Side-chain substitutions in a minibinder directed at a bacterial NIPSNAP domain-containing protein

A helical tyrosine was the most distinctive residue of the target site, which lay on a bacterial NIPSNAP domain-containing protein and also took in a loop and neighbouring strands. A minibinder of 94 residues was varied against this surface, and each variant was compared with the running best. All structures and outcomes were computed, by predicting each complex and rating its interface, and none was confirmed by experiment.

Target sequence, possibly a single domain of the protein: MYVSRLLFHTIPGKTGEVEKELKKLRDMVMTAGGNHARVLHTHFASLGAADAVFEQEAPDLQTLEQQIHQLTNSQEFQSWSYRMSSLLTQSPKREVYIINE

Starting binder sequence: HKKKKKKKKKEEELIKEAEKELEKMAKNSGVEVSEKDLKKMRKLIKKIVEFFLKNPDPEVQEAFLLSIISKIKSEAARKLFKKFAFFFFFFFFN

Predicted starting complex, target first:
Amino acid sequence: MYVSRLLFHTIPGKTGEVEKELKKLRDMVMTAGGNHARVLHTHFASLGAADAVFEQEAPDLQTLEQQIHQLTNSQEFQSWSYRMSSLLTQSPKREVYIINE
Amino acid sequence: HKKKKKKKKKEEELIKEAEKELEKMAKNSGVEVSEKDLKKMRKLIKKIVEFFLKNPDPEVQEAFLLSIISKIKSEAARKLFKKFAFFFFFFFFN
């Protein structure tokens, strides 16, 4: 089982708007058949940490890649990414973790 | 050198893929961008790919990318290229 995190660094004062847009992304992911999508607000973290995080799970990397591919081909995602880019100070970063149970 | 030839082939493939994605994003975003602006953006893609392949440090890459974006005078072109750069170069490479 894998966990994918998208890490967002927001323009000061825009974190609330970013989180609202991330909730729309969660709806898109759930509609595309994804599971356990979450929007996380950074409460305490190291310097340089993201201000908001989008998390989703997948059983394997191929499934994750297929979900991302399907999502990025949609008009809704393209419109969403256009709005999101105006709220960020840098490009989103991606981290993938293996759940070690 | 086999590494140099492999790097050149990888560079050409990345540029072609990036140009295809830019065209897709321009059509799907509903933003009208002139062919002149698209041609300029393709030249910028070449510069960015060449720079990223020579400079593996993500912070250096990000600074270069932001510098390129800031020099685009057309607001529509700059916003489109920013979306493309943030959601193609860094989203899929980082």

In the starting model, the binder's fourth helix lay against the target helix bearing that tyrosine, Tyr82, and against the loop that followed it. Binder Glu62, on the third helix, met target Gln90, Ser91 and Lys93, while binder Lys24, on the first, reached target Asn73. In what follows, substituted residues always belong to the binder, and the partners they touched belong to the target.

(1) The first variant changed lysine 83 to glycine in the fourth helix, where the lysine had hydrogen-bonded to Gln78 and rested against Ser81 and Tyr82. It ranked better and became the running best. Gly83 only grazed Ser81, Tyr82 and Ser85, and binder Glu62 lost contact with Gln90, but the binder's first helix engaged more fully: Glu21 and Met25 reached Gln78, and Asn28 reached Gln75. Removing a long side chain probably let the two surfaces settle closer together.

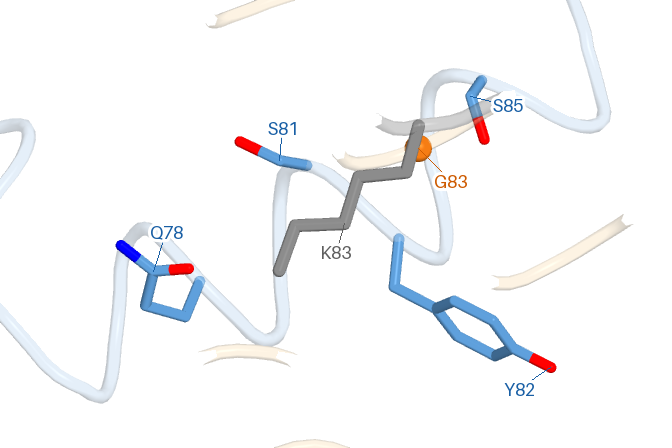
Lysine 83 to glycine beside target Gln78, Ser81, Tyr82 and Ser85, with the old side chain in gray, the new residue in orange and the target's residues in blue. In every panel, a dashed line is a polar contact in that particular model; the text goes by what most predictions agree on, which may be fewer bonds.

(2) In the first helix, the substitution of lysine 24 to asparagine replaced a residue that hydrogen-bonded to Asn73. The ranking was essentially unchanged, and the lysine stayed. Asn24 merely brushed Gln78, although binder Asn28 gained a hydrogen bond to that residue and binder Glu62 returned to Gln90, which may have offset the loss.

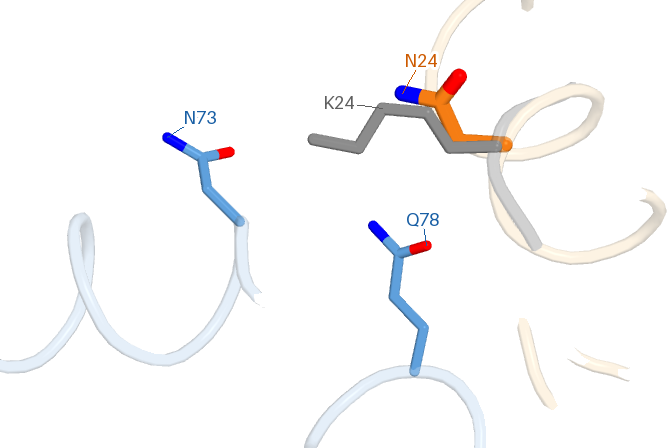
Lysine 24 to asparagine, with target Asn73 and Gln78.

(3) Leucine 66 to tyrosine, in the third helix, was combined with phenylalanine 91 to tyrosine, in the fourth. The old residues had made only glancing contact with Thr89 and Ile68, respectively. This variant ranked far worse and was discarded. The binder could not be placed on the target with confidence, so the new contacts were unknown and neither substitution could be singled out.

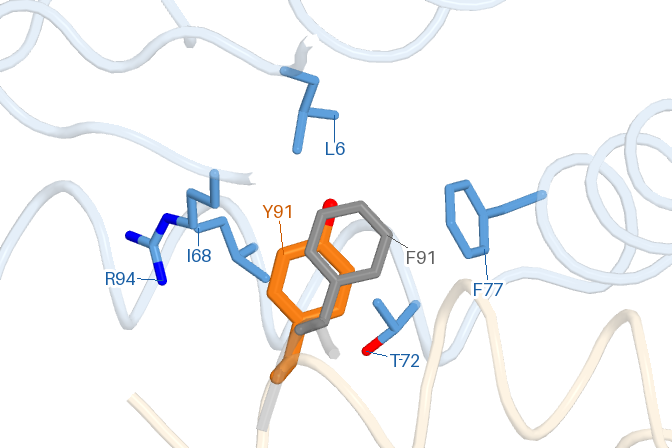
Phenylalanine 91 to tyrosine, with target Leu6, Ile68, Thr72, Phe77 and Arg94.

(4) Glutamate 62 to tyrosine altered the third-helix residue that hydrogen-bonded to the backbone and side chain of Ser91 and formed a salt bridge with Lys93. The result ranked far worse and was not kept. No reliable arrangement of the complex emerged. A bulky, neutral ring presumably could not stand in for a carboxylate beside this polar loop and its positively charged neighbour.

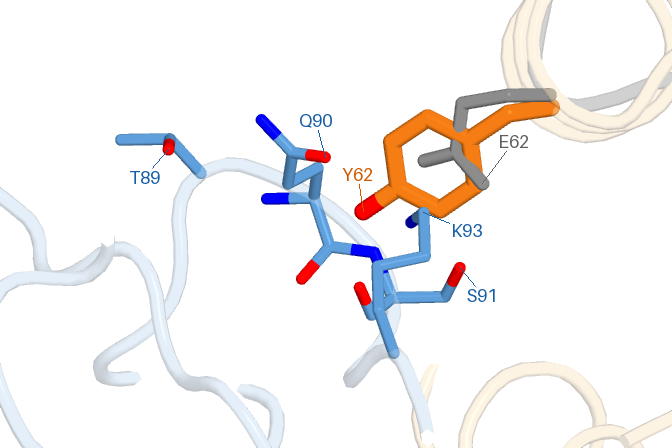
Glutamate 62 to tyrosine, laid onto the earlier design's pose, with target Thr89, Gln90, Ser91 and Lys93.

(5) Glutamate 21 to alanine was paired with glutamate 59 to aspartate. Glu21, in the first helix, had hydrogen-bonded to Gln78, whereas Glu59, in the third, had no persistent partner. The pair ranked better, and both substitutions were carried forward. Neither new residue touched the target consistently, and the only gain was closer packing of binder Glu62 against Ser91, so the contacts did not readily explain the improvement.

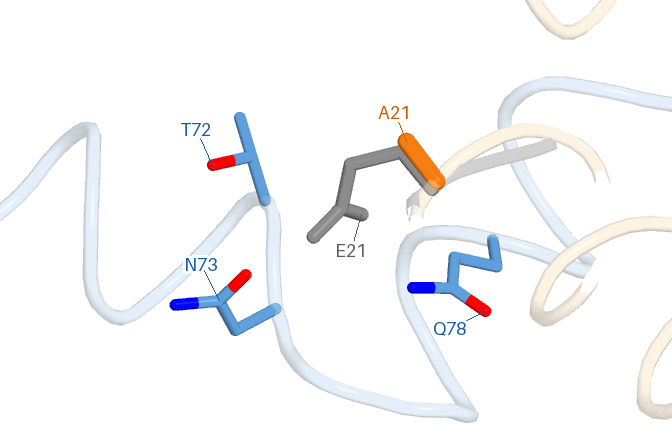
Glutamate 21 to alanine, with target Thr72, Asn73 and Gln78.

(6) The next variant joined glutamate 62 to serine with asparagine 94 to arginine. Glu62 had engaged Gln90, Ser91 and Lys93, while Asn94, at the binder's C terminus, had scarcely reached target Arg94. It ranked worse and was set aside. Ser62 kept a hydrogen bond to the Ser91 side chain but lost the backbone bond, the packing and the salt bridge. The new arginine lay against target Arg94 and hydrogen-bonded to it through its own backbone. The losses at position 62 were a likely cause, though the proximity of like charges may also have counted.

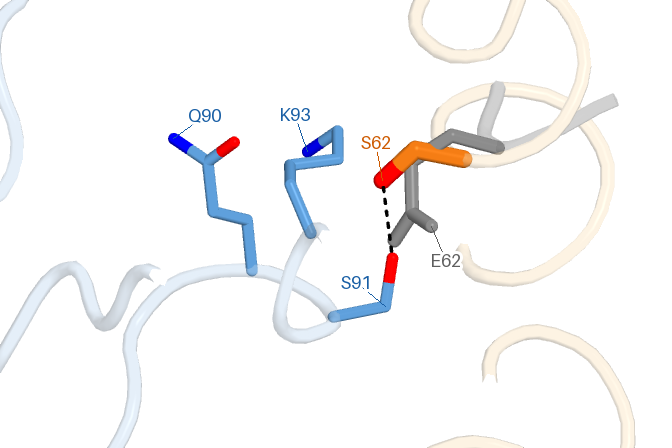
Glutamate 62 to serine, with target Gln90, Ser91 and Lys93.

(7) Leucine 80 to tyrosine and phenylalanine 86 to tyrosine both fell in the fourth helix. Leu80 had lightly touched Tyr82, and Phe86 had spread across Ser85, Leu88, Gln90, Ser91 and Pro92. Together they ranked far worse and were dropped. Each tyrosine kept its predecessor's partners, and binder Ser29 stopped packing against Tyr82, a small change for so large a decline. Crowding at position 80 or a poorly solvated hydroxyl at position 86 was conceivable, but neither was isolated.

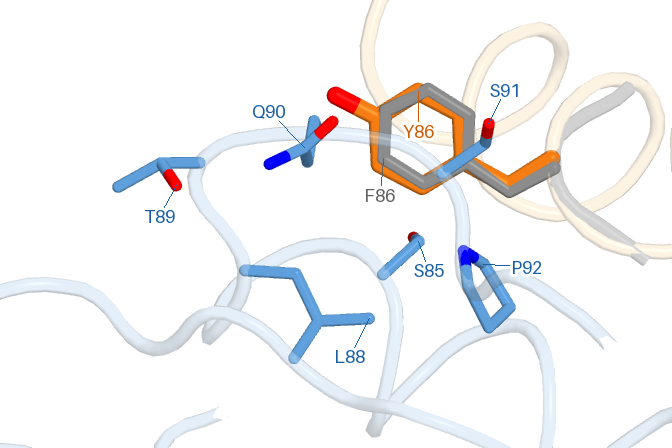
Phenylalanine 86 to tyrosine, with target Ser85 and the loop from Leu88 to Pro92.

(8) Lysine 24 to asparagine recurred, now in a design where the lysine hydrogen-bonded to the Asn73 backbone and leaned on Gln78. The variant ranked level with the running best, which was retained. Asn24 again made only faint contact with Gln78, suggesting that the lysine's interactions contributed little.

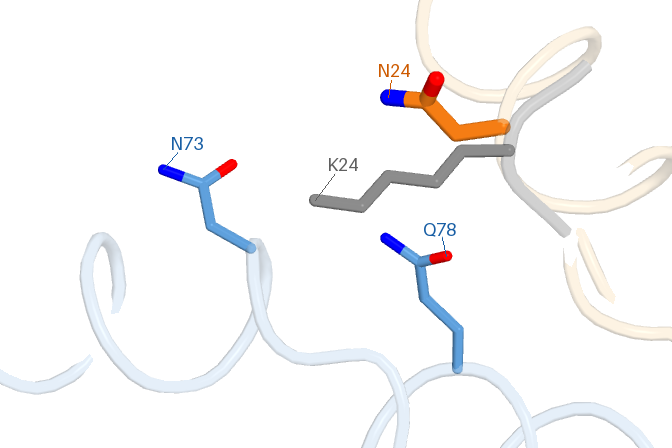
Lysine 24 to asparagine, shown near target Asn73 and Gln78.

(9) Glutamate 62 to alanine accompanied glycine 83 to alanine. The glutamate had held its contacts with Gln90, Ser91 and Lys93, and the glycine had skimmed Ser81, Tyr82 and Ser85. This combination ranked worse and was not adopted. Ala62 kept only a trace of contact with Ser91, although binder Asp59 took up a salt bridge to Lys93. Ala83 pressed against Tyr82, while binder Ser29 lost its packing there. Either the missing carboxylate or the added methyl group could have been responsible.

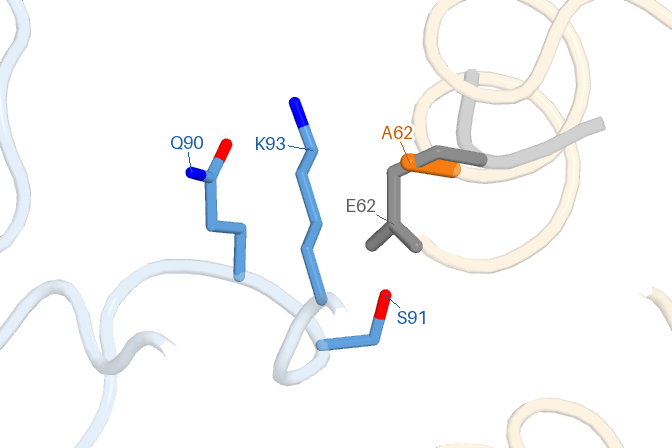
Glutamate 62 to alanine, with target Gln90, Ser91 and Lys93.

(10) Valine 31 to lysine changed a loop residue resting on Tyr82, and leucine 65 to glycine changed a third-helix residue at the fringe of Ser91. The variant ranked far worse, leaving the running best in place. Lys31 still lay on Tyr82, but Gly65 had no stable partner and binder Ser29 no longer packed against the tyrosine. Glycine may have loosened the helix, or a charge may have suited the valine's position poorly.

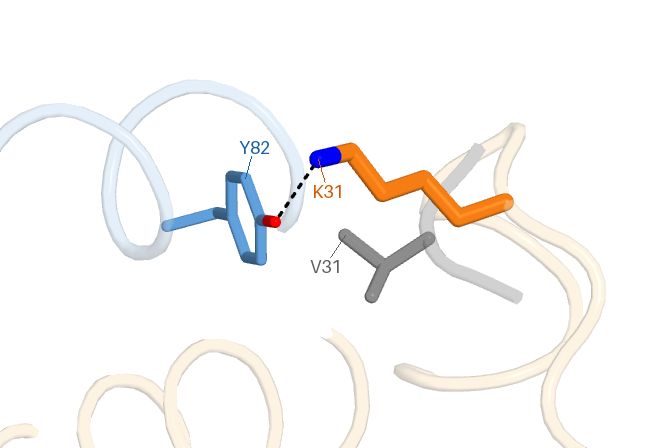
Valine 31 to lysine, with target Tyr82.

(11) Phenylalanine 90 to tyrosine was tested alone, at a fourth-helix position that had rested against Ser91. It ranked worse and was rejected. Tyr90 lay instead against Leu6, Pro92, Lys93 and Arg94, so a wider set of contacts did not mean a better interface. The hydroxyl-bearing ring was perhaps too long to sit comfortably against the target's strands.

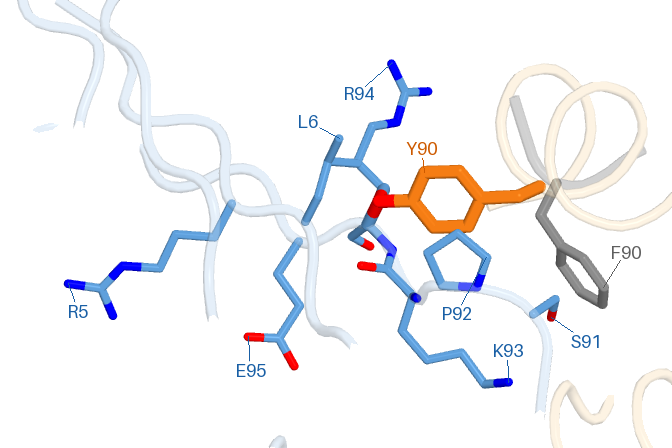
Phenylalanine 90 to tyrosine, with target Arg5, Leu6 and Ser91 through Glu95.

(12) Leucine 80 to glutamine was then combined with phenylalanine 90 to tyrosine, replacing a marginal contact with Tyr82 and a closer one with Ser91. The design ranked far worse and was also rejected. Gln80 remained at the edge of Tyr82, while Tyr90 met Pro92, Lys93 and Arg94 and hydrogen-bonded to the Arg94 backbone. The steeper decline than with Tyr90 alone implicated position 80, where leucine may have supported the binder's own packing in a way that neither glutamine nor tyrosine could.

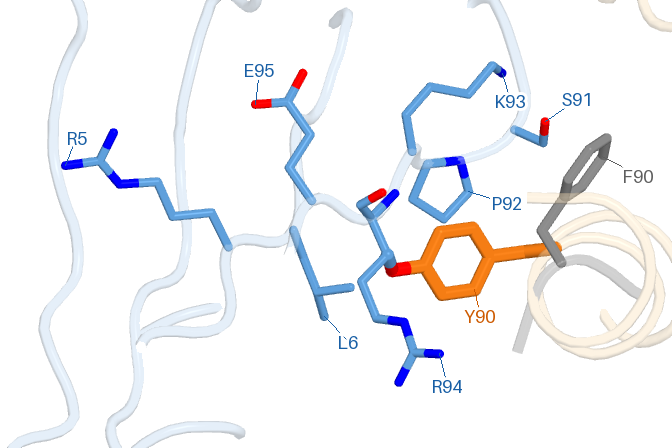
Phenylalanine 90 to tyrosine, shown among target Leu6, Ser91, Pro92, Lys93 and Arg94.

(13) Phenylalanine 90 to valine put a small branched side chain in place of the ring that lay on Ser91. This variant ranked better and became the running best. Val90 fitted against Pro92, Lys93 and Arg94, and binder Phe91 gained contact with Arg94. Because tyrosine had reached the same partners without benefit, the advantage seemed to lie in a compact, nonpolar group that let the end of the helix approach the strand.

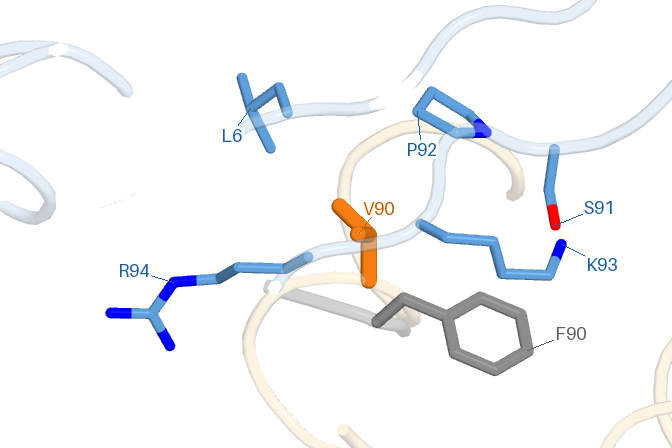
Phenylalanine 90 to valine, with target Leu6 and Ser91 through Arg94.

(14) Serine 29 to glutamate came with glutamate 62 to aspartate. Ser29, in the first helix, had only grazed Ser79 and Tyr82, while Glu62 had engaged Gln90, Ser91 and Lys93. The pair ranked better, and both were kept. Glu29 hydrogen-bonded to the backbone and side chain of Ser79 and lay along Tyr82. Asp62 preserved the Ser91 hydrogen bonds and the Lys93 salt bridge, and binder Pro58 and Leu80 closed onto Lys93 and Tyr82, respectively. Longer reach at position 29 and a closer approach at position 62 were both plausible contributors.

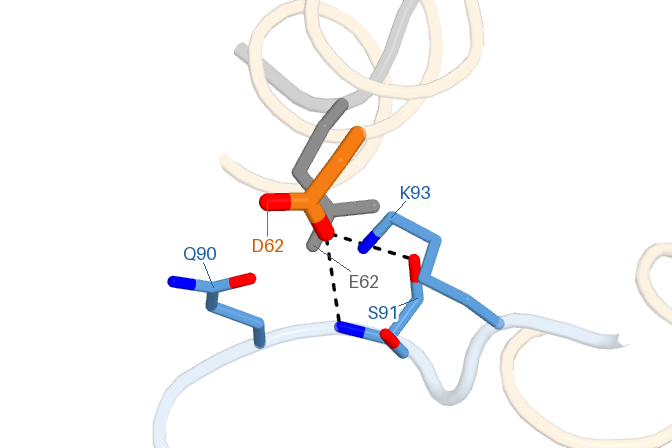
Glutamate 62 to aspartate, with target Gln90, Ser91 and Lys93.

(15) Lysine 24 to asparagine and methionine 25 to isoleucine altered neighbours in the first helix. Lys24 had contacted Asn73 and Gln78, and Met25 had lain across Gln78 and Tyr82. Ranking worse, the variant was passed over. Asn24 hardly reached Gln78, Ile25 kept the methionine's partners, and binder Leu80 lost its packing with Tyr82. Since Asn24 had been neutral in earlier designs, the stiffer, β-branched isoleucine was the likelier cause.

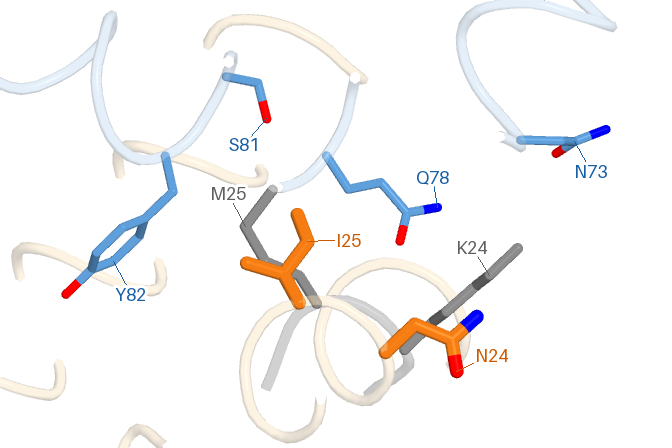
Methionine 25 to isoleucine and lysine 24 to asparagine, with target Asn73, Gln78, Ser81 and Tyr82.

(16) Phenylalanine 87 to isoleucine was paired with phenylalanine 89 to methionine in the fourth helix. Phe87 had sat among Phe8, Phe77, Trp80, Ser81, Met84 and Pro92, whereas Phe89 had no regular partner. The result ranked far worse and was discarded. Ile87 retained only Phe77 and Ser81, and Met89 just reached Ser91. Binder Asp62, Gly83 and Val90 also lost interactions, though binder Phe92 gained Thr72. Most probably, isoleucine could not fill the largely aromatic pocket that the ring had occupied.

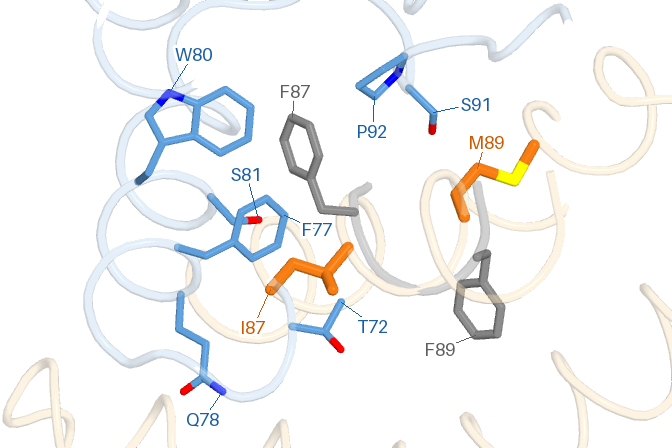
Phenylalanine 87 to isoleucine and phenylalanine 89 to methionine, with target Phe77, Trp80, Ser81, Ser91 and Pro92.

(17) Leucine 65 to alanine shortened a third-helix residue that had only just touched Ser91. It ranked worse, so the leucine remained. Ala65 made no lasting contact, and binder Phe87 added Leu88, changes that hardly accounted for the decline. Taken with the earlier glycine variant, the result suggested that leucine's bulk helped to hold the binder's helices in position.

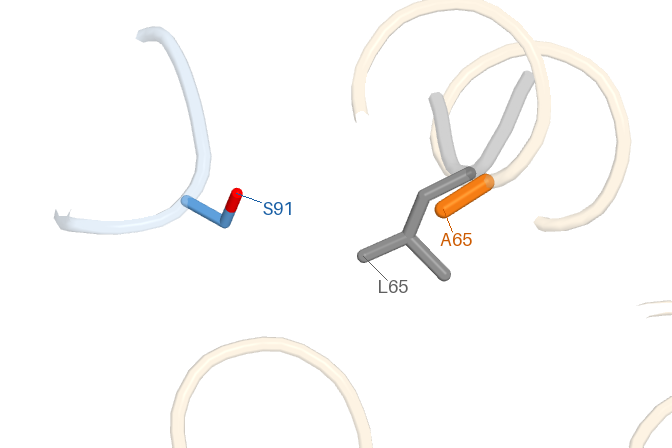
Leucine 65 to alanine, with target Ser91.

(18) Phenylalanine 89 to methionine was combined with phenylalanine 91 to tyrosine. Phe89 had made no consistent contact, while Phe91 by now nestled against Leu6, Ile68, Thr72 and Arg94. The variant ranked worse and was not carried forward. Met89 likewise lacked a partner, and Tyr91 kept the old contacts and added Phe77. Binder Phe87 gained Ser85, but binder Val90 withdrew from Lys93 and Arg94. A hydroxyl in this mostly nonpolar patch may have displaced the end of the helix.

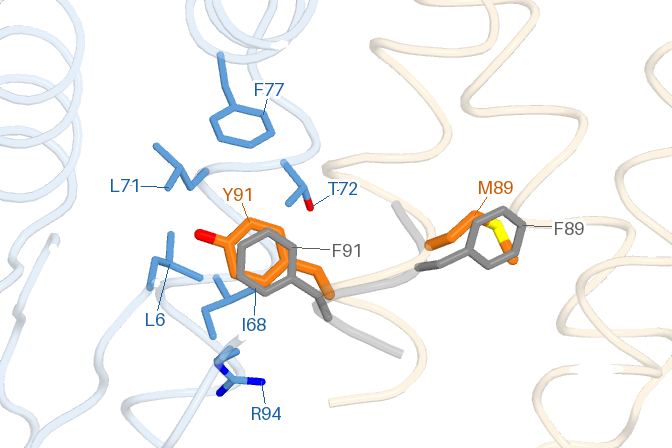
Phenylalanine 91 to tyrosine and phenylalanine 89 to methionine, with target Leu6, Ile68, Leu71, Thr72, Phe77 and Arg94.

(19) Methionine 25 to isoleucine was joined with phenylalanine 91 to tyrosine. The methionine had covered Gln78 and Tyr82, and the phenylalanine Leu6, Ile68, Thr72 and Arg94. This design ranked worse, and the running best stood. Tyr91 kept the same partners and binder Val90 gained Leu6, but Ile25 and binder Leu80 both lost their packing with Tyr82. Poorer coverage of that ring was a possible reason, although neither substitution was ever tested alone.

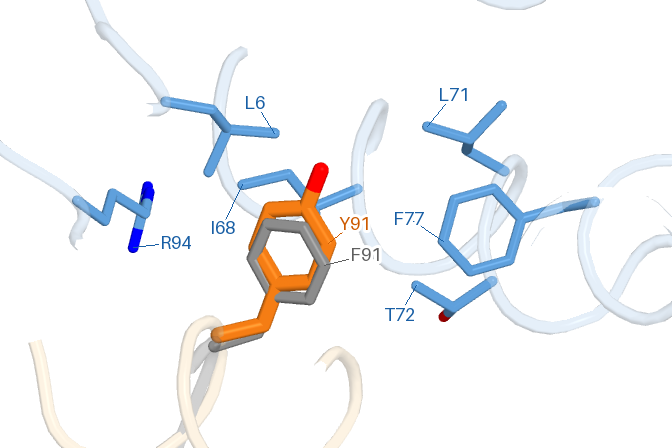
Phenylalanine 91 to tyrosine, shown among target Leu6, Ile68, Leu71, Thr72, Phe77 and Arg94.

The best design overall was variant 14, which ranked far better than the start and had a confidently predicted interface. It carried glutamate 21 to alanine, serine 29 to glutamate, glutamate 59 to aspartate, glutamate 62 to aspartate, lysine 83 to glycine and phenylalanine 90 to valine.

Final binder sequence: HKKKKKKKKKEEELIKEAEKALEKMAKNEGVEVSEKDLKKMRKLIKKIVEFFLKNPDPDVQDAFLLSIISKIKSEAARKLFKGFAFFFFVFFFN

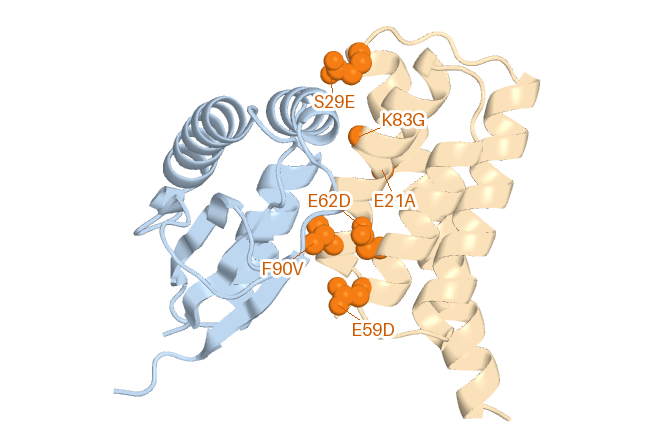
The whole final complex, with the target in pale blue, the binder in pale orange and the side chains that differ from the start as orange spheres.

The predictions favored a fourth helix that mixed large nonpolar rings with small residues. Binder Phe86 covered the target loop, Phe87 filled the pocket around Phe77 and Trp80, and Phe91 met Leu6 and Ile68, while glycine at position 83 and valine at position 90 apparently allowed a close approach. They also favored a carboxylate at binder position 62, facing target Ser91 and Lys93, and a target Tyr82 surrounded by binder Met25, Glu29, Val31, Lys79 and Leu80, with Glu29 hydrogen-bonding to target Ser79. Leucine was preferred at binder positions 65 and 80 despite modest contacts, whereas position 24 tolerated either lysine or asparagine.

The clearest things to avoid, each shown by a single substitution, were tyrosine at binder position 62 or 90 and alanine at position 65. Paired substitutions argued less directly against small neutral residues at position 62, isoleucine at 25 or 87, lysine at 31, and tyrosine at 66, 80, 86 or 91. In these models, side chains matched in size and polarity to their patch of the target fared better than those that simply touched more of it.